The site on this RelE/ParE family toxin, from an Aeromonas type II toxin-antitoxin system, posed a problem of mixed chemistry. Its helices and strands set greasy side chains among polar and charged groups, so a binder had to cover the former without stranding the latter away from water. The binder was a nanobody, numbered here sequentially along its chain. Every effect on binding below is a prediction drawn from modeled structures, and nothing was measured.

Target sequence: MNQYYNVQLTDTAINSLAICQNYKAKQLGGDFVAAKAAIAALATSAQNDLASRPLSFPLCMTAVEYGMDNVRERISKDGYRTLFTLDEGTNTVYITLVLHQKQNIVQALYTHCIIR

Starting nanobody: QVQLVESGGGSVQAGGSLRLSCAASGRTLSRYSMAWFRQAPGKERENVAVITALFDIIYYAESVKGRFTISRDNAKNTVYLQMNSLKPEDTAVYYCAASKSRTLIGVYPSDYDYWGQGTQVTVSS

Folding the sequences together gives this model.
Amino acid sequence: MNQYYNVQLTDTAINSLAICQNYKAKQLGGDFVAAKAAIAALATSAQNDLASRPLSFPLCMTAVEYGMDNVRERISKDGYRTLFTLDEGTNTVYITLVLHQKQNIVQALYTHCIIR
Amino acid sequence: QVQLVESGGGSVQAGGSLRLSCAASGRTLSRYSMAWFRQAPGKERENVAVITALFDIIYYAESVKGRFTISRDNAKNTVYLQMNSLKPEDTAVYYCAASKSRTLIGVYPSDYDYWGQGTQVTVSS
């Protein structure tokens, strides 16, 4: 029953992870090494969960309100939201955006051209 | 185009150590996820270790965790595999692999685009 999915990052996701690293570094007093490690742990945990059980995560309701009913979200224990879509035809998960819950998700969706 | 050349293989007694090197040419490795795979006779090629392009995430197969260390030196365009506490079951051809794939941690051979020729590691009892 354990089907593994190929987990890929879009350009938007890569850019948003860099923003998350900078945000984390500011929270840690400018400690880039610790921030990089924290974001690496976040990404690793997300890949592990999404490679094995992507359908166990709910739809992103904000995306649904903007007409996108194929976007799901995983929220980490420390409040990072990973948005992703799933292509069942290729067994591929596309991580489209990563942001902290305190950030404005609607603004992030517009900024990264995910919604119009 | 990336060309990968492994070196550092050889024969060693059980409990010994070896350090494998993978030198790249053509392109800098800093933008590639790098991995070591191995293949024993009659077995399928299996992942040993990964160091990712994004955030230098490191992954090890359970059979080598705690004994092997992957690292990269971007200035020398080289990836290393330090193998300690070697066992006879570590005997295999070791391959270096590289990928521009957006897969975060690639553990399957199909996740990698470029391969070296392999270097033999033999661990005797």

Initially, CDR2 lay against the target's helices, with L54 on target I14, F55 on L17, Q21, I39 and A40, and D56 paired with K36. In CDR3, R102 formed a salt bridge with target D11 and a backbone hydrogen bond with L9, while L104 and I105 packed around target Q47. This design was the first lead.

## Trial 1

The binder bearing L54→F in CDR2, with T103→I and Y108→R in CDR3, was predicted to engage the target far more tightly than the starting design. F54 still rested on target I14. I103 gave up threonine's hydrogen bond to target N6, while R108 packed against target Y4, which tyrosine had only grazed. Arginine's flat, charged tip suits an aromatic ring, which may have helped, although no replacement was tested alone. Binder F55 also shifted toward target I14 and A18, and L104 reached target V7. All three replacements were carried forward.

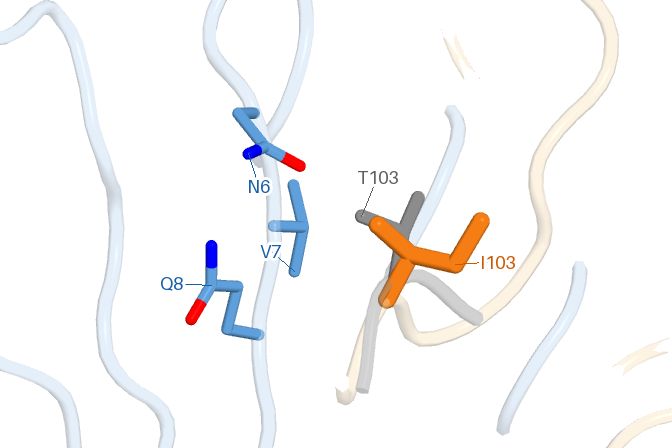
T103→I beside target N6, V7 and Q8, with the old side chain gray, the new one orange and target residues blue. These views use one predicted model apiece and draw its polar contacts as dashes; the description keeps to bonds found in a majority of the models.

## Trial 2

The variant with F54→L, S99→D and I103→T was compared with the current lead, and its predicted binding was worse. L54 still touched target I14, and CDR3 position 99 had no steady contact before or after. However, binder F55 slid back toward target I39 and A40, and L104 lost a backbone hydrogen bond with target V7. Since R108 remained, F54 or I103 may have helped seat the loops, though the new aspartate could also have been responsible.

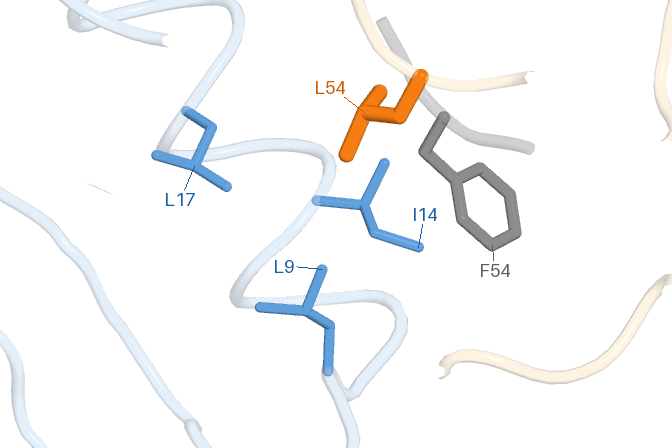
F54→L with target L9, I14 and L17.

## Trial 3

What F54→L, V107→L and R108→F did was sharply reduce predicted binding. No reliable bound arrangement emerged, so only the old contacts offered clues. F54 had covered target I14, R108 had lain against target Y4, and V107 had brushed that same ring. Less bulk at 54 or the loss of charge at 108 could have mattered.

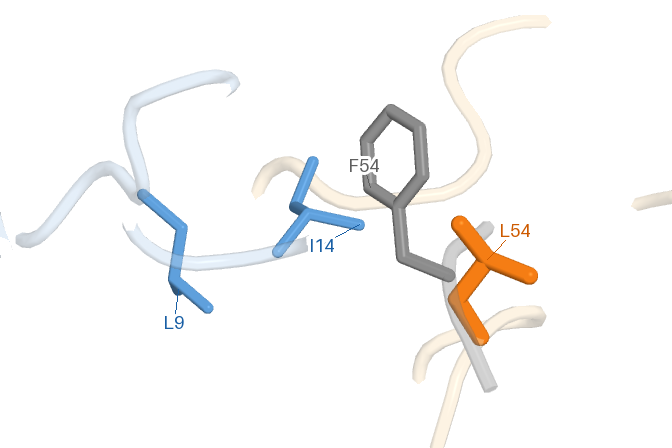
F54→L with target L9 and I14.

## Trial 4

With R102→S, I103→A and R108→Y, the predicted grip on the target loosened greatly, and the binder could not be placed with confidence. Serine is too short and lacks the charge to reproduce R102's salt bridge with target D11. That was a plausible cause, but the arginine against target Y4 disappeared at the same time.

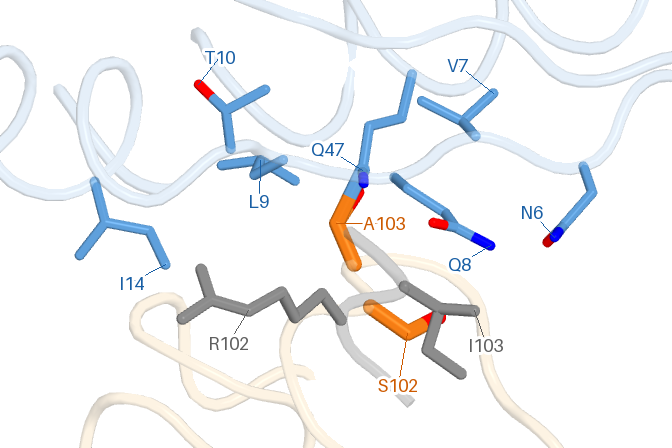
R102→S and I103→A with target N6 through T10, I14 and Q47.

## Trial 5

The binder bearing F54→Y, F55→I and Y59→H, all in CDR2, was predicted to engage the target more tightly than the current lead. Y54 kept a ring on target I14. I55 left I14, retained L17 and A18, and added Q21, while H59 packed on target T44, which tyrosine had scarcely reached. In CDR3, S101 gained packing and a hydrogen bond with target Q8, and R108 a hydrogen bond with target N6. The smaller side chains at 55 and 59 may have let both loops settle more closely. This variant became the current lead.

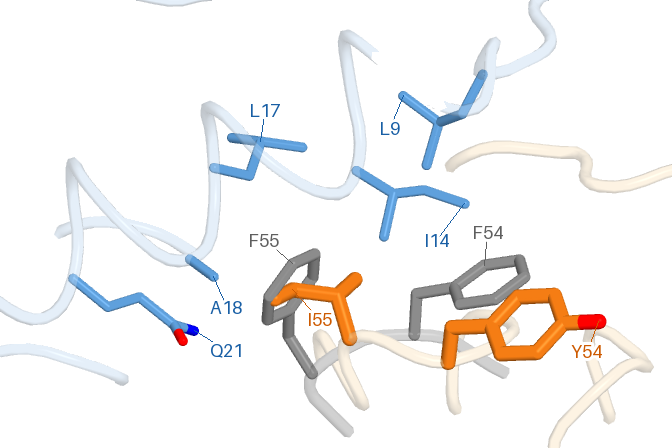
F55→I and F54→Y with target L9, I14, L17, A18 and Q21.

## Trial 6

Set against the current lead, the Y54→L, H59→Y and I103→R variant was judged far worse in predicted binding. Its placement was uncertain. The replacements removed the ring on target I14, restored a larger residue by T44, and introduced a long, charged side chain where I103 had only skimmed target V7 and Q8. Their separate effects were unresolved.

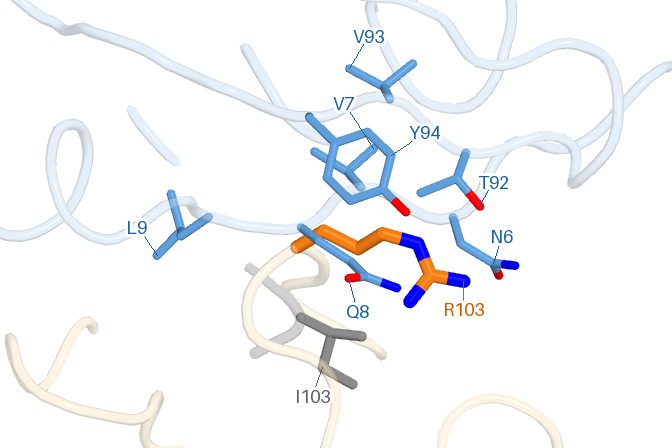
I103→R, laid onto the earlier design's pose, with target N6 through L9 and T92 through Y94.

## Trial 7

Together, I55→F, L104→R and R108→Y cut predicted binding severely, leaving no dependable model of the complex. Binder L104 had nestled among target V7, L9, A43 and Q47, a largely nonpolar setting that probably suited arginine poorly. The residues facing target L17 and Y4 also reverted to their starting forms.

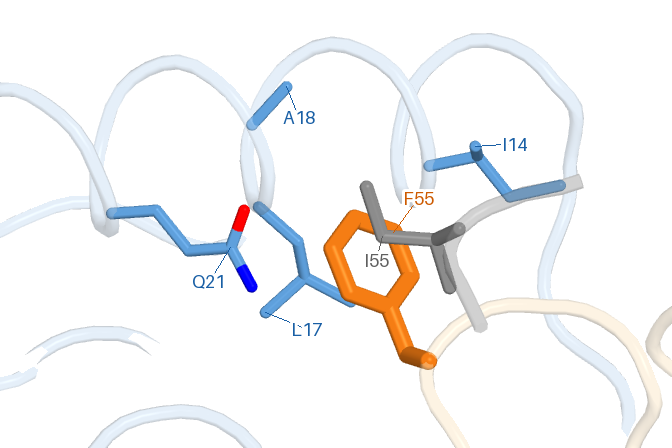
I55→F with target I14, L17, A18 and Q21.

## Trial 8

The modeled grip of the Y54→H, S101→N and R102→F variant loosened markedly. No convincing pose was found. Y54 and R102 had both packed on target I14, and S101 had hydrogen-bonded to target Q8. Phenylalanine could offer D11 no countercharge, and the longer asparagine may not have fitted where serine had.

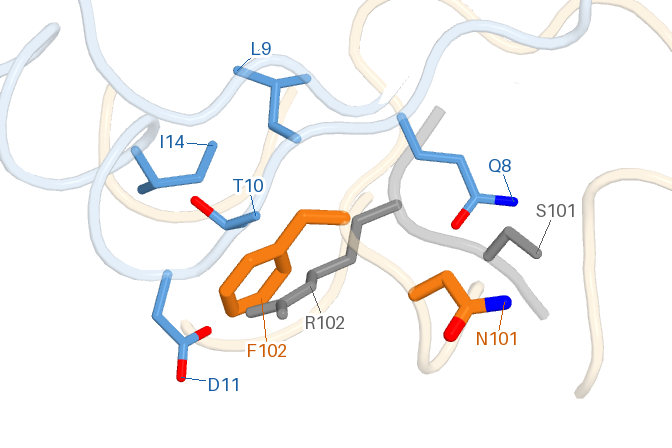
R102→F and S101→N with target Q8 through D11 and I14.

## Trial 9

The binder bearing R102→E, I103→F and L104→F was expected to engage the target far less tightly than the current lead. It had no trustworthy pose. Glutamate would bring a like charge toward target D11, and two new rings might crowd the stretch of CDR3 that had hydrogen-bonded to the target's backbone at V7 and L9.

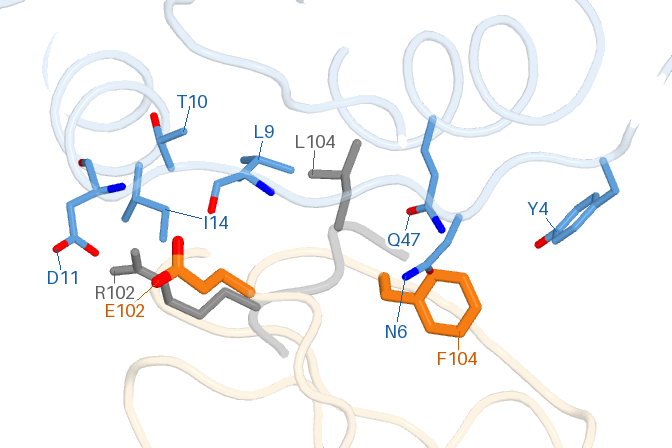
R102→E and L104→F with target Y4, N6, L9 through D11, I14 and Q47.

## Trial 10

The I58→V, L104→G and I105→M variant was judged far worse than the current lead in computed binding, and its position remained unclear. I58, in CDR2, had hardly met target A40, whereas I105 had packed along target A43, T44 and Q47. Glycine removed the leucine side chain entirely, probably leaving a gap and a floppier loop.

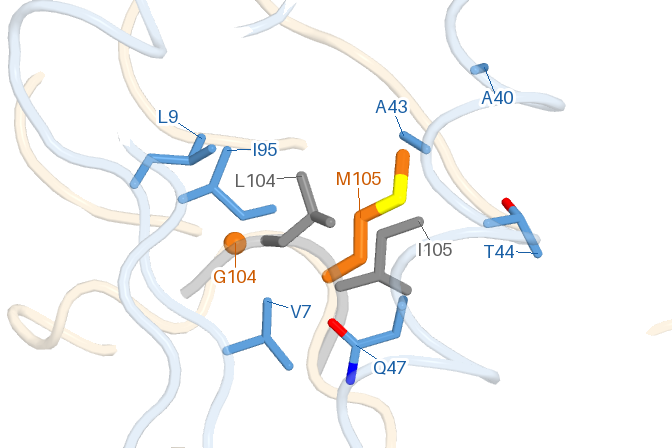
I105→M and L104→G, laid onto the earlier design's pose, with target V7, L9, A40, A43, T44, Q47 and I95.

## Trial 11

The effect of Y54→W, I103→K and L104→F was a steep fall in predicted binding. Modeling gave no secure placement. The residue on target I14 and the one between V7 and A43 both grew, so crowding was a reasonable suspicion, although the new charge at 103 could have contributed.

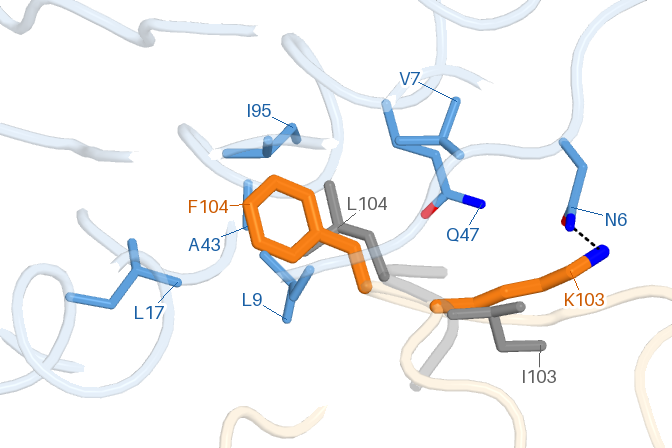
L104→F and I103→K with target N6, V7, L9, L17, A43, Q47 and I95.

## Trial 12

With I57→F, L104→E and I105→T, the predicted grip became much looser, and no credible complex formed in the model. I57, in CDR2, had fitted against target L17, A40 and A43, where a ring might be too large. Glutamate and threonine also put polar groups where two aliphatic side chains had covered the target.

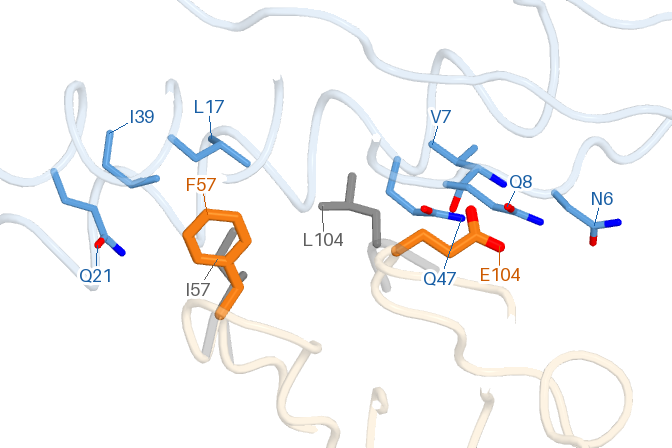
L104→E and I57→F, laid onto the earlier design's pose, with target N6 through Q8, L17, Q21, I39 and Q47.

## Trial 13

The binder bearing L29→S, I55→F and R102→M was predicted to engage the target far less tightly than the current lead. Position 29, in CDR1, made no lasting contact either way. M102 kept the backbone bond to target L9 and packed on T10 and I14, but lost the salt bridge with D11. F55 missed target Q21, and binder S101 let go of Q8. This suggested that a long nonpolar chain could not substitute for arginine's charge, though the other replacements clouded the comparison.

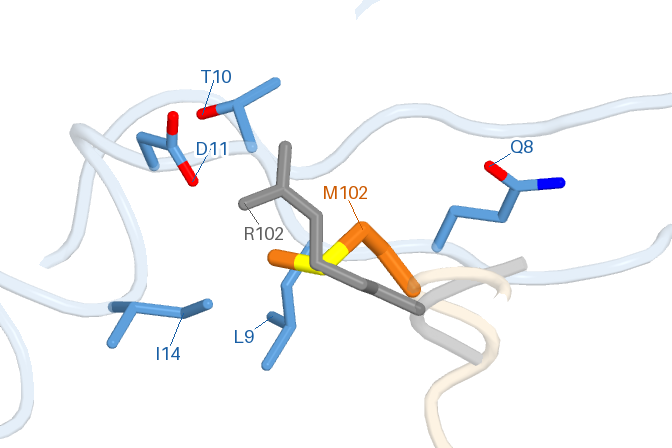
R102→M with target Q8 through D11 and I14.

## Trial 14

Compared with the current lead, the S101→F, L104→F and D111→A variant was far worse in predicted binding. F101 touched target Q8 without a hydrogen bond, and F104 lay on target N6 and Q8, losing leucine's packing site and backbone bond to V7. Position 111, in CDR3, stayed at the fringe of target N6. The whole binder shifted, taking Y54 off target I14, perhaps because the new rings did not fit the old arrangement.

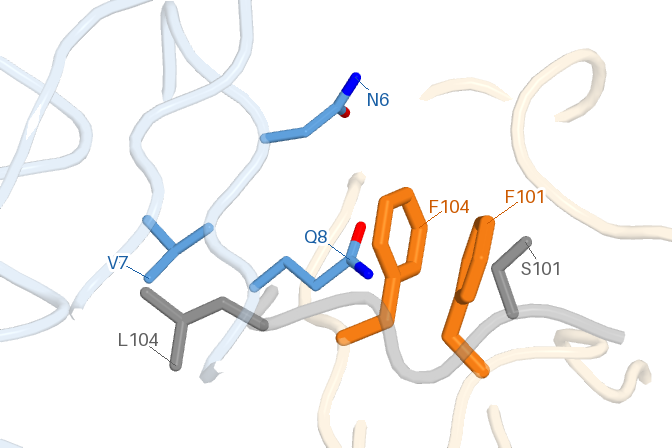
L104→F and S101→F, with the old binder laid onto the new pose, beside target N6, V7 and Q8.

## Trial 15

What I55→L, R102→Y and I105→L did was greatly weaken predicted binding, with no pose reliable enough to interpret. Tyrosine could not form the salt bridge to target D11. The leucines kept the size of the isoleucines on the target's helices but moved their branch points, with unknown effect.

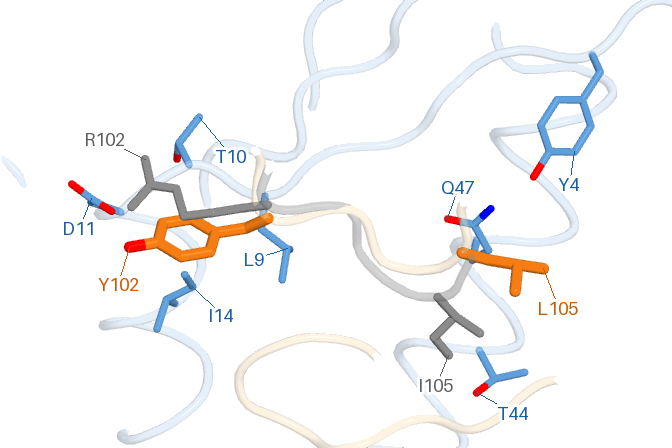
R102→Y and I105→L with target Y4, L9 through D11, I14, T44 and Q47.

## Trial 16

The predicted grip of the H59→T, S101→T and L104→I variant slackened a great deal. T59 met target Q47 instead of T44, T101 lost Q8, and I104 only skimmed V7 through L9, without the backbone bond. Binder I105 also left target A43 and T44. Both CDR3 replacements added a branch next to the backbone, which may have hindered close approach to the strand.

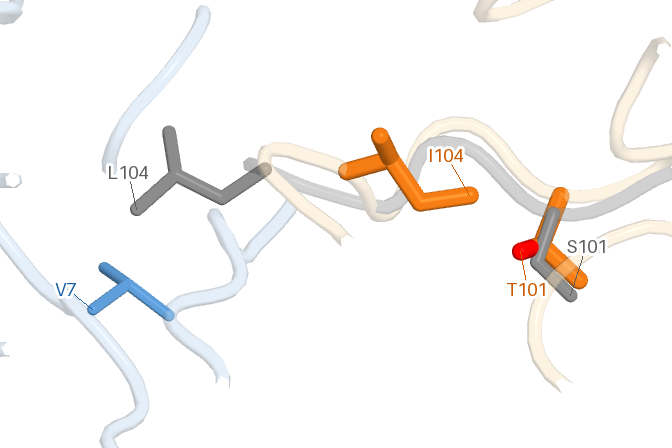
L104→I and S101→T, with the old binder laid onto the new pose, beside target V7.

## Trial 17

The binder bearing L104→M, I105→N and D111→T was predicted to engage the target less tightly than the current lead. Flexible, nonpolar M104 preserved all of leucine's contacts, and T111 remained marginal. N105 left target A43 and T44 and hydrogen-bonded to Q3 and the backbone of Y5 and V7. Those bonds apparently did not compensate for the lost packing, or for binder I55 leaving target A18 and Q21 and S101 losing its bond to Q8.

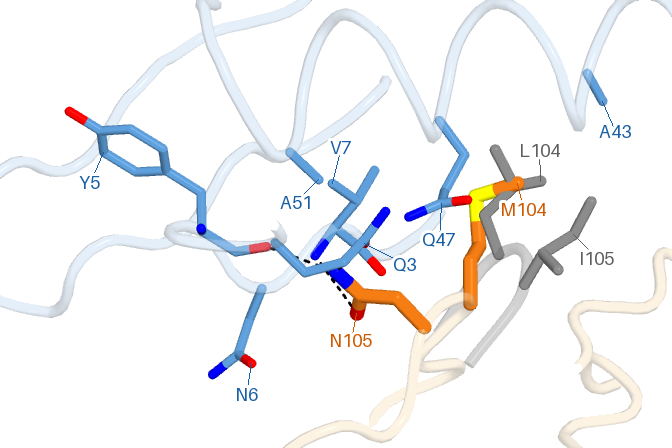
L104→M and I105→N with target Q3, Y5 through V7, A43, Q47 and A51.

## The resulting design

The best design came from trial 5 and carried L54→Y, F55→I, Y59→H, T103→I and Y108→R. Its predicted binding was far better than the start's, and its interface was modeled with confidence.

Final nanobody: QVQLVESGGGSVQAGGSLRLSCAASGRTLSRYSMAWFRQAPGKERENVAVITAYIDIIHYAESVKGRFTISRDNAKNTVYLQMNSLKPEDTAVYYCAASKSRILIGVRPSDYDYWGQGTQVTVSS

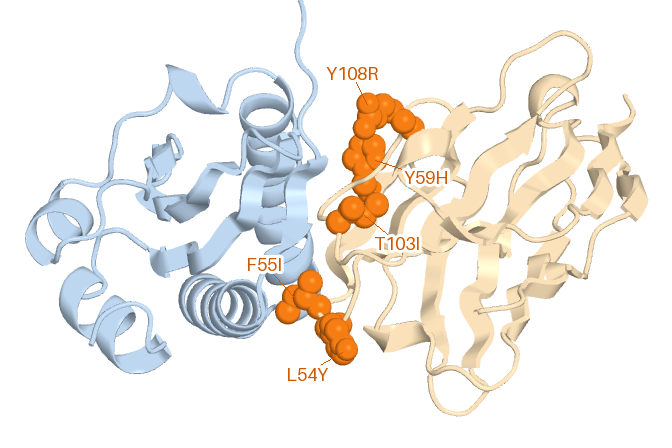
The whole final complex, with the target pale blue, the binder pale orange and side chains that differ from the start as orange spheres.

The predictions favored a CDR3 bonded to the target's strand through the backbones of binder residues 102 and 104. They favored arginine at 102 for target D11, leucine at 104 among target V7, L9, A43 and Q47, and isoleucine at 105 along the helix. Small, polar S101 suited target Q8, and R108 suited Y4 and N6. I103 was retained despite making little contact. In CDR2, the preferred set was phenylalanine or tyrosine at 54 on target I14, isoleucines at 55 and 57 around L17, and histidine at 59 on T44.

Because replacements always came in threes, these preferences remained inferences. The predictions argued against removing either arginine, enlarging S101, or making 105 polar. They also disfavored charge, rings, glycine or branching next to the backbone at 104, where methionine was the only alternative seen to keep leucine's contacts.